A helical minibinder on a DUF3768 domain: side-chain changes at the interface

The target, a DUF3768 domain-containing protein from Alphaproteobacteria, poses a mixed chemical problem. Its binding site sets exposed tryptophan, proline and leucine beside acidic and basic residues, on strands and the loops between them. A binder needs greasy surface for the first group, matched charges for the second, and polar groups for the exposed backbone. Every structure and every binding effect described here is computed, not measured.

Target sequence: MSLAADLAEAARDEMERACTLAWRQLRELTPWGDTFDGFSPGGREVSFERSYLWEDEPGGDIRVEVHVYEPENYEAGIRLTRVIKRETV

Starting binder sequence: MEEEAMELILQVREIVREMGDEDAEAMAMLAESMLRGGVEPKPIKFLARQATRYMEHRAEKIDTPEAYEVVGLLKALADTLEEMEKAQ

The predicted pose of the binder on its target:
């Protein structure tokens, strides 16, 4: 598996995990983030950075970003973005 | 390099305070507290990267010179902390 394909799959998997949280749970993390180490599907050591950002205004939709990279090559990592809409009644 | 990192943090703090960005100011204040407290460069570097993403997204919305300047300073901070980490 190519590096790019491997990192993209890792980012996709992590995005799905992050987005299992409901908007109310994500709200408590926004506008902060976290980081952790792990392994890609291809067996590479990688680091994950998750960012939670207000898409437009505070308290509204939340932009979830996942950046996966090899520790020695941060800039060449893969970043995915997904917007989680605020629940409406 | 610690002095350079502190200088960058204080410049960010000053600008984001003038911008009225309470979240960015909180991030800068935390980075300052961590560095003064002797925290290792690595966790401060990750905070700088998170703040960079925060400010990059905000800069796209408000499109002011100040916002882009903060992005540049935060990237420089992360780079400085990376070099400090490698020197250990």
């Amino acid at each position: 598996m190519s590096l790019a394909a491997d990192l993209a799959e890792a980012a996709r998997d992590e995005m799905e995990r992050a987005c299992t949280l409901a908007w109310r749970q994500l709200r408590e993390l926004t506008p902060w983030g976290d980081t952790f180490d792990g392994f890609s599907p291809g067996g590479r050591e990688v680091s994950f950075e998750r960012s939670y950002l207000w898409e437009d205004e505070p308290g509204g939709d939340i932009r979830v970003e996942v950046h996966v990279y090899e520790p020695e090559n941060y800039e060449a990592g893969i970043r995915l973005t997904r917007v989680i809409k605020r629940e409406t009644v | 390099m610690e002095e350079e990192a502190m200088e960058l943090i204080l410049q960010v703090r000053e600008i984001v305070r003038e911008m009225g960005d309470e979240d960015a100011e909180a991030m800068a204040m935390l980075a300052e507290s961590m560095l003064r407290g002797g925290v290792e460069p690595k966790p401060i570097k990750f905070l700088a990267r998170q703040a960079t993403r925060y400010m990059e997204h905000r800069a796209e919305k408000i499109d002011t010179p100040e916002a882009y300047e903060v992005v540049g300073l935060l990237k420089a901070l992360a780079d400085t902390l990376e070099e400090m980490e490698k020197a250990q």

The starting design is an 88-residue minibinder that uses two helices. On binder helix 2, Asp23, Met27 and Leu30 lie against target Pro31 and Trp32. On binder helix 3, Phe46 touches target Thr35, Leu47 touches Trp32, and Gln50 touches Gly33 and hydrogen-bonds to Ser51. Binder Arg49 and Arg53 form salt bridges with target Glu49 and Glu65, and Arg49 also rests on Tyr74. Further along, Tyr54 covers target Pro31 and Leu53, His57 contacts Leu53 and Arg63 and hydrogen-bonds to the backbone of Trp54 and Glu55, and Lys61 pairs with Asp56 while hydrogen-bonding to the backbone of Glu55. This design is the first reference; a mutant replaces it only if it is predicted to be better.

The first mutant carries p.Tyr54His, on binder helix 3. It underperforms the reference in silico, so the reference stays. Tyr54 covers target Pro31 and Leu53, whereas His54 keeps only a marginal contact with Leu53. The smaller, more polar ring probably suits this greasy pair less well.

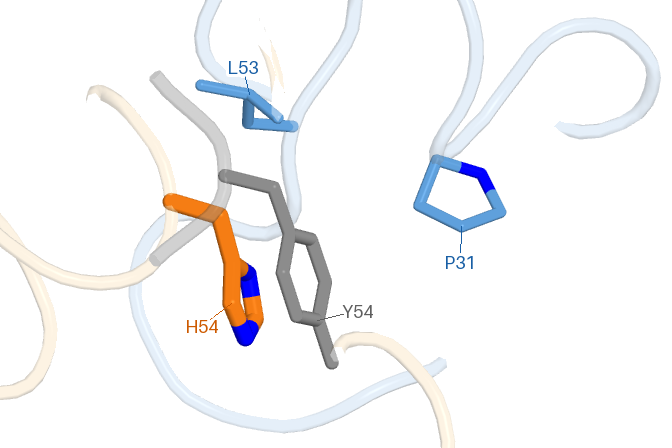
Close-up of p.Tyr54His with target Pro31 and Leu53; the old side chain is gray, the new one orange and the target residues blue. In every panel, a dashed line is a polar contact in that particular model; the text follows the consensus of the predictions, so the two can differ.

Next comes p.Met27Phe/p.Arg53Tyr, one change on each binding helix. The pair is predicted to be strongly deleterious, and the reference is kept. Met27 touches target Pro31 and Trp32, while Arg53 pairs with Glu65 despite having Arg79 nearby. Neither new side chain is placed reliably in the model, so its contacts cannot be read. Losing the positive charge opposite Glu65 may contribute, but the two changes are not separated.

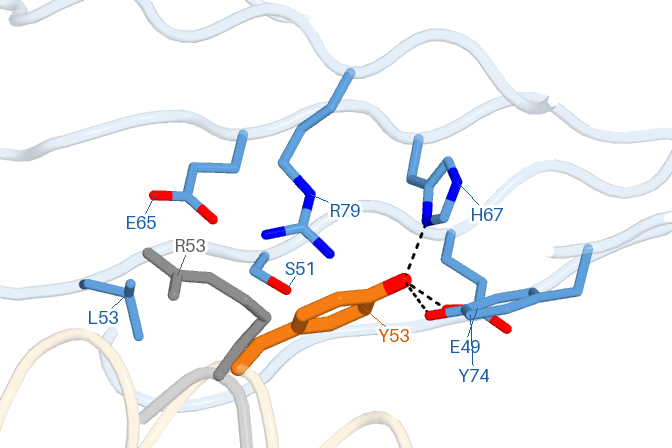
Close-up of p.Arg53Tyr, with target Glu65, Arg79, Leu53 and Tyr74 among the residues drawn.

The mutant p.Leu47Ile alters a helix 3 residue facing target Trp32. The modelled interaction gets weaker, and the reference does not change. Leu47 touches the tryptophan; Ile47 makes no lasting contact with the target. The two side chains are equally greasy, so the difference probably lies in their shape.

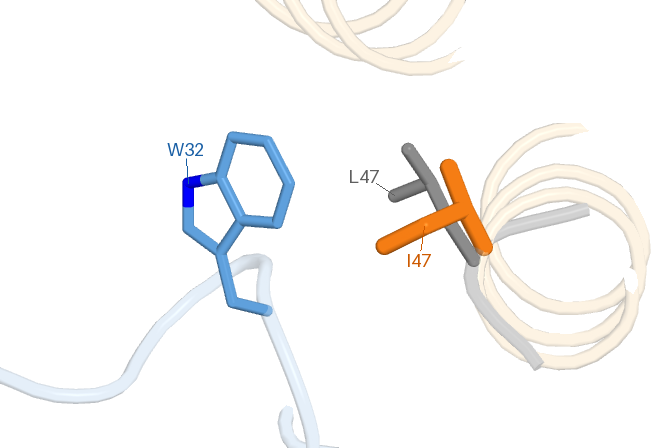
Close-up of p.Leu47Ile with target Trp32.

In p.Gln50His, the change falls in the middle of binder helix 3. This mutant outperforms the reference in silico and becomes the new reference. Gln50 touches target Gly33 and hydrogen-bonds to Ser51. His50 keeps the Ser51 bond, adds one to the backbone of Pro31, and lies against Trp32 and Ser51. An aromatic ring that can also hydrogen-bond plausibly suits this mixed spot. Nearby, Phe46 gains contacts with target Gly33, Asp34 and Glu49, while His57 loses those with Leu53 and the Trp54 backbone.

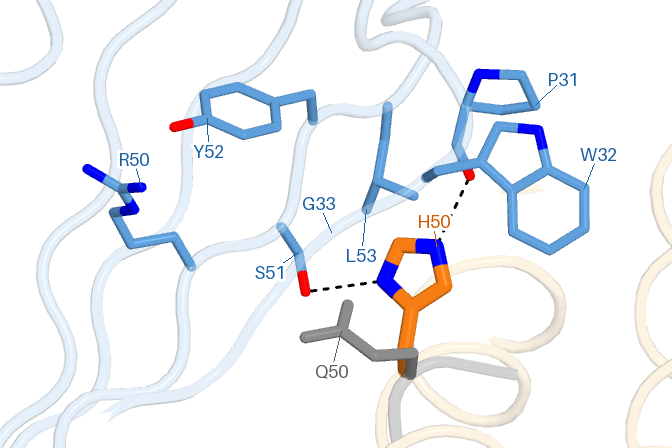
Close-up of p.Gln50His, with target Pro31, Trp32, Gly33 and Ser51 among the residues drawn.

The mutant p.Met27Tyr/p.His50Arg changes both helices at once. It is predicted to be neutral overall, and the reference remains. Tyr27 keeps target Trp32 and exchanges its contact with Pro31 for a hydrogen bond to that residue's backbone. Arg50 leaves Pro31, Trp32 and Ser51 for Gly33, Asp34 and Glu49, with a hydrogen bond to Thr35. Phe46 gives up Gly33, Asp34 and Glu49 in turn. Gains and losses may offset each other, but the share of each change is unknown.

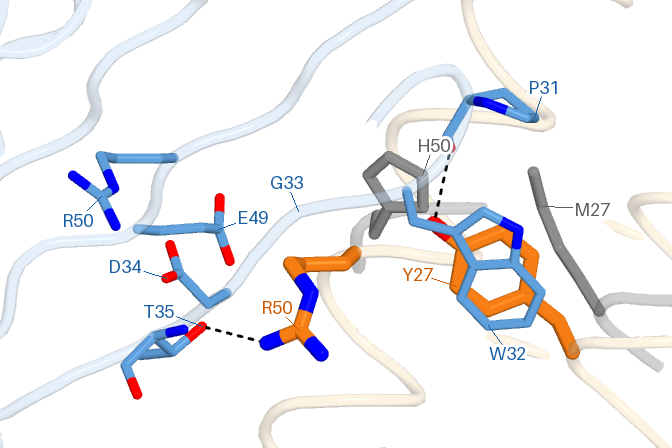
Close-up of p.Met27Tyr and p.His50Arg, with target Pro31, Trp32, Asp34, Thr35 and Glu49 among the residues drawn.

With p.Met27Lys, the change is at binder position 27 alone. The mutant underperforms by a wide margin in silico, leaving the reference in place. Lys27 still touches target Trp32 and hydrogen-bonds to the Pro31 backbone, much as tyrosine does in the previous mutant. What differs is the charge, which is probably costly beside proline and tryptophan.

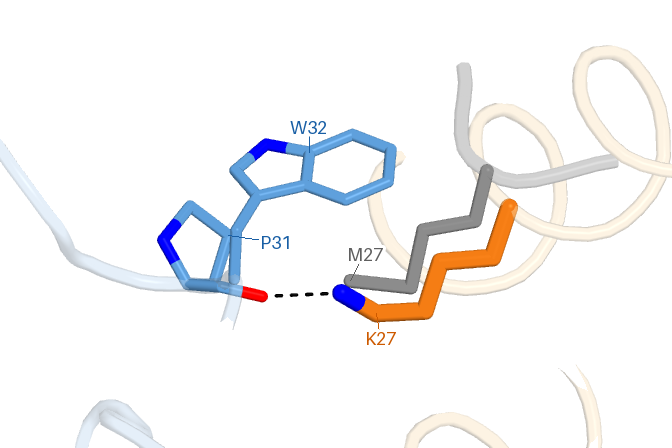
Close-up of p.Met27Lys with target Pro31 and Trp32.

The mutant p.His50Phe puts another aromatic ring at binder position 50. The modelled interaction becomes much weaker, and the reference stands. Phe50 touches target Pro31, Trp32, Ser51 and Leu53, so contact is not lacking. It cannot, however, make the side-chain hydrogen bonds of His50, which is a likely part of the cost. Contacts from Asp23, Ala26 and Met27 on helix 2 also fall away.

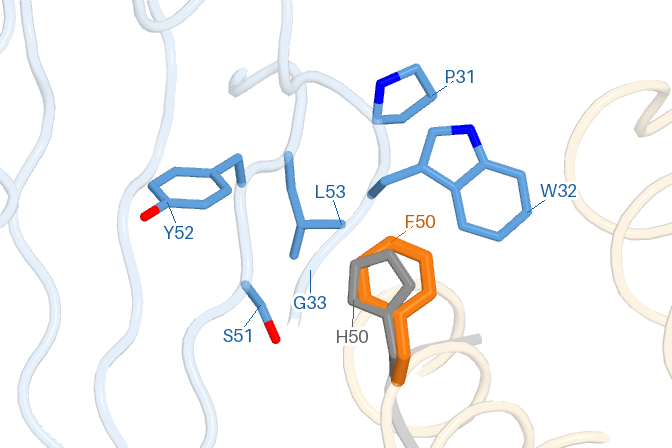
Close-up of p.His50Phe, with target Pro31, Trp32, Ser51 and Leu53 among the residues drawn.

The change p.Val39Ala lies in a binder loop. It is predicted to be neutral, and the reference is retained. Neither valine nor alanine has a lasting contact with the target, which fits the absence of a clear effect.

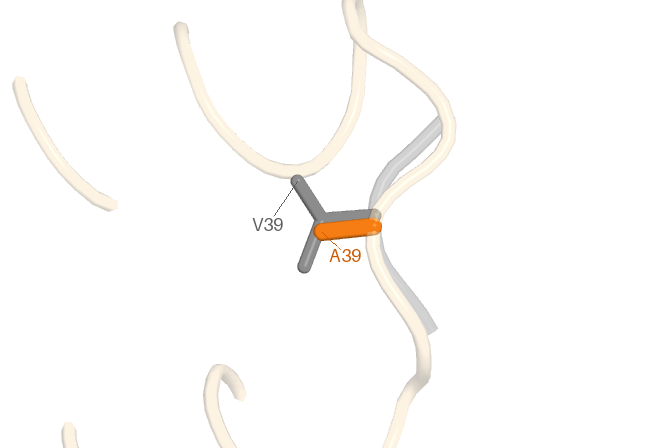
Close-up of p.Val39Ala, with no target residue close enough to be drawn.

In p.His57Phe, the change is near the far end of the helix 3 contact surface. The mutant performs on a par with the reference, which is not replaced. In this reference, His57 touches target Glu55 and Arg63 and hydrogen-bonds to both the side chain and backbone of Glu55. Phe57 gives up those bonds but reaches Leu53 and stays on Arg63. Greasy contact may make up for the lost polar ones.

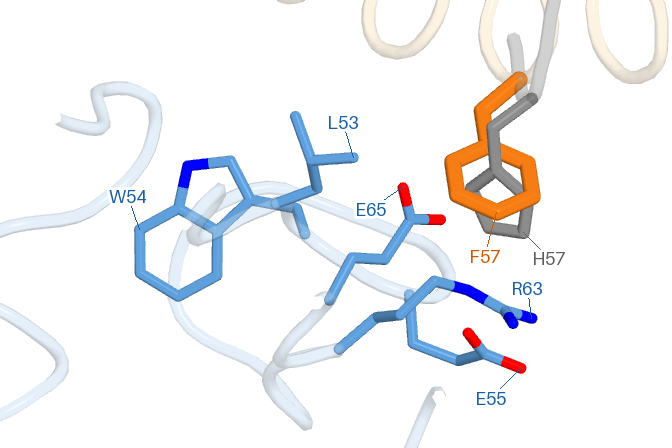
Close-up of p.His57Phe, with target Leu53, Glu55 and Arg63 among the residues drawn.

The mutant p.Arg49Tyr swaps a charged helix 3 residue for an aromatic one. It is predicted to be strongly deleterious, so the reference holds. Tyr49 still touches target Glu49 and Tyr74, but the salt bridge to Glu49 is gone. The missing positive charge is the likeliest reason.

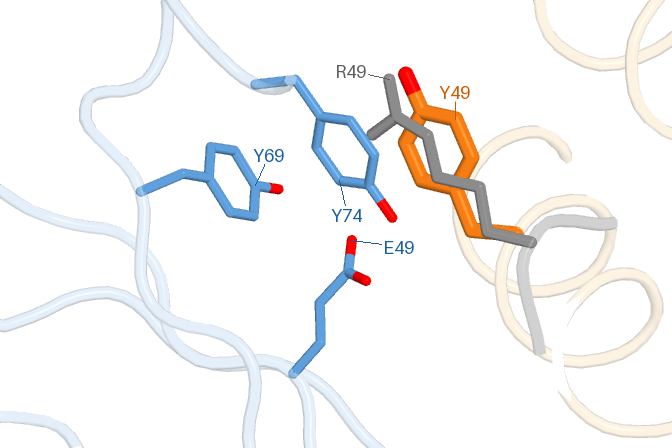
Close-up of p.Arg49Tyr with target Glu49, Tyr69 and Tyr74.

With p.Ala26Ser, a small helix 2 residue changes. No clear difference is predicted, and the reference carries on. Both side chains touch target Trp32, and their similar size probably explains the result.

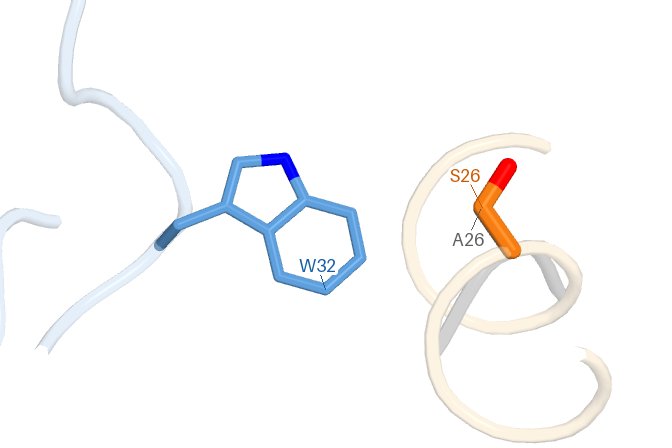
Close-up of p.Ala26Ser with target Trp32.

The mutant p.His50Pro/p.Arg53Leu alters two positions on helix 3. It falls far short of the reference in silico and is not carried forward. His50 supplies hydrogen bonds and Arg53 the salt bridge to target Glu65, and the model places neither replacement dependably. Proline is generally a poor fit within a helix, and leucine carries no charge; either could be responsible.

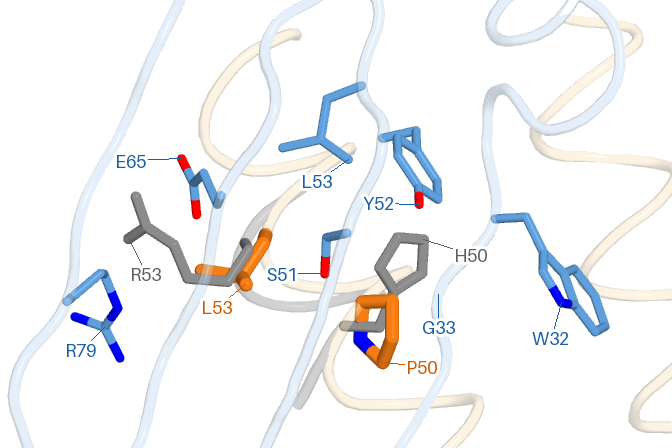
Close-up of p.His50Pro and p.Arg53Leu, with target Trp32, Ser51, Glu65 and Arg79 among the residues drawn.

In p.Asp23Glu/p.Arg49Lys, both changes preserve charge. Even so, the modelled interaction gets much weaker, and the reference remains. Glu23 stays against target Pro31. Lys49 keeps Tyr74 but loses the salt bridge to Glu49, which may matter, though no mutant separates the two changes.

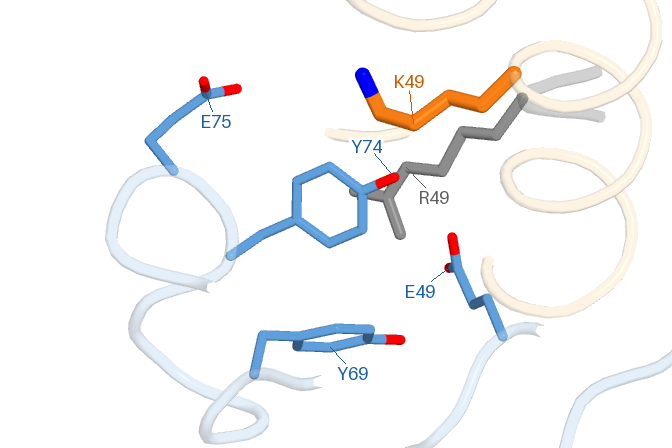
Close-up of p.Arg49Lys with target Glu49, Tyr69, Tyr74 and Glu75.

The mutant p.Leu30Ala/p.Phe46Trp shrinks one greasy residue and enlarges another. It is predicted to be deleterious, and the reference is unchanged. Ala30 has only slight contact with target Trp32, where Leu30 has a firm one. Trp46 keeps Gly33, Asp34, Thr35 and Glu49 and adds a hydrogen bond to the Asp34 backbone. The loss at position 30 may outweigh this, but the pair leaves that unproven.

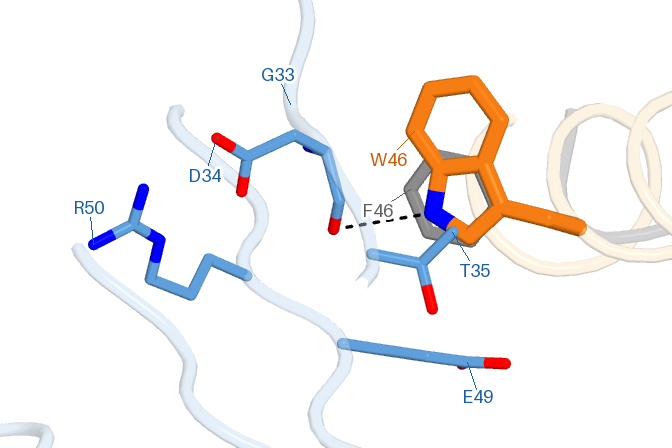
Close-up of p.Phe46Trp, with target Gly33, Asp34, Thr35 and Glu49 among the residues drawn.

Next is p.Phe46Tyr/p.Glu82Gln, with one change on helix 3 and one on helix 4. This mutant outperforms the reference in silico and takes its place. Tyr46 touches only target Thr35, and position 82 has no lasting contact before or after. Arg49 loses its salt bridge to Glu49, while His50 gains Gly33 and His57 regains Leu53 and the Trp54 backbone. These contacts do not clearly explain the gain, and neither change can claim it alone.

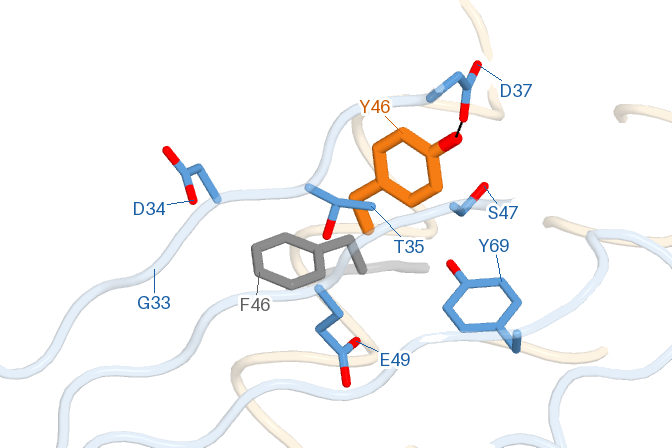
Close-up of p.Phe46Tyr, with target Gly33, Asp34, Thr35 and Glu49 among the residues drawn.

The mutant p.Lys42Glu/p.Arg49Phe removes two positive charges from helix 3. It is predicted to be strongly deleterious, and the reference stays. Lys42 pairs with target Asp37, whereas Glu42 sets like charges together. Arg49 now hydrogen-bonds to Tyr69 and touches Tyr74; Phe49 keeps only Tyr74. Both changes plausibly hurt, in unknown proportion.

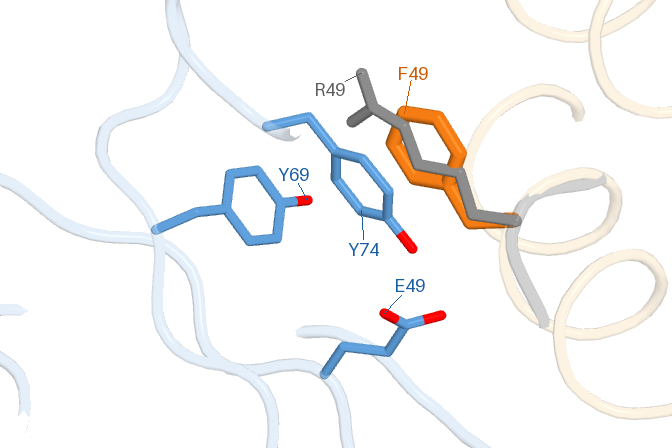
Close-up of p.Arg49Phe with target Glu49, Tyr69 and Tyr74.

The last mutant is p.His57Tyr. It underperforms heavily in silico, and the reference is kept. His57 touches target Leu53 and Arg63 and hydrogen-bonds to the backbone of Trp54 and Glu55; Tyr57 retains only Arg63. Lys61 also loses its bond to the Glu55 backbone. Phenylalanine, neutral here in an earlier reference, reached Leu53, so the loss of that greasy contact may count alongside the lost polar ones.

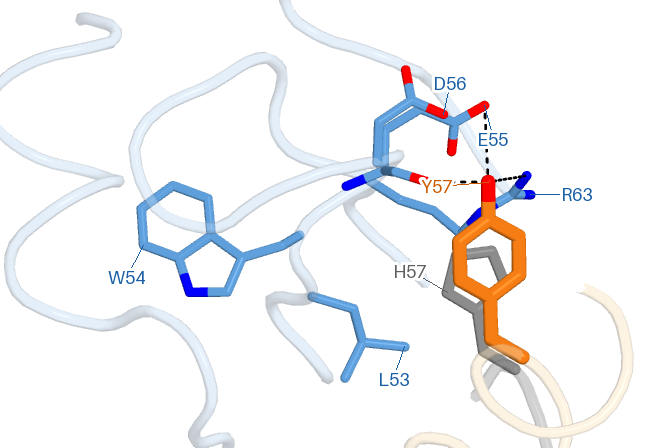
Close-up of p.His57Tyr, with target Leu53, Trp54, Glu55 and Arg63 among the residues drawn.

The overall best is therefore the mutant that combines p.Gln50His with p.Phe46Tyr/p.Glu82Gln, and it is predicted to bind far better than the starting design.

Final binder sequence: MEEEAMELILQVREIVREMGDEDAEAMAMLAESMLRGGVEPKPIKYLARHATRYMEHRAEKIDTPEAYEVVGLLKALADTLQEMEKAQ

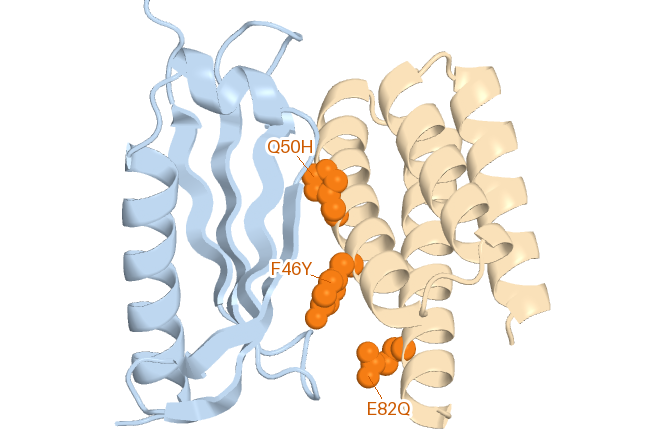
The whole final complex, with the target pale blue, the binder pale orange and the side chains that differ from the start shown as orange spheres.

What does this target want from a binder? Around target Pro31 and Trp32, the predictions favor an uncharged surface on helix 2. Met27 serves well, lysine there is costly, and tyrosine is tolerated at least alongside p.His50Arg. Position 26 accepts alanine or serine. Leu30 is worth keeping, though its loss was modelled only together with another change. On helix 3, leucine is favored over isoleucine at position 47, and tyrosine over histidine at position 54.

Position 50 favors a side chain that touches Trp32 and also hydrogen-bonds: histidine surpasses glutamine, while phenylalanine fails despite ample contact. Position 49 favors arginine. Tyrosine alone is strongly unfavorable, and lysine and phenylalanine each appear in poor pairs. Arg53 opposite Glu65 and Lys42 opposite Asp37 also look worth keeping, although their replacements were always paired with other changes. At position 57, histidine is a sound choice, phenylalanine may be tolerated, and tyrosine is best avoided. Tyrosine at position 46 belongs to the best design, but its own contribution remains open.

In short, the predictions favor greasy contact around Trp32 and Leu53, positive charge facing the acidic residues, and hydrogen bonds to the exposed backbone. They warn against putting a charge beside Pro31, or trading hydrogen bonds for grease at position 50.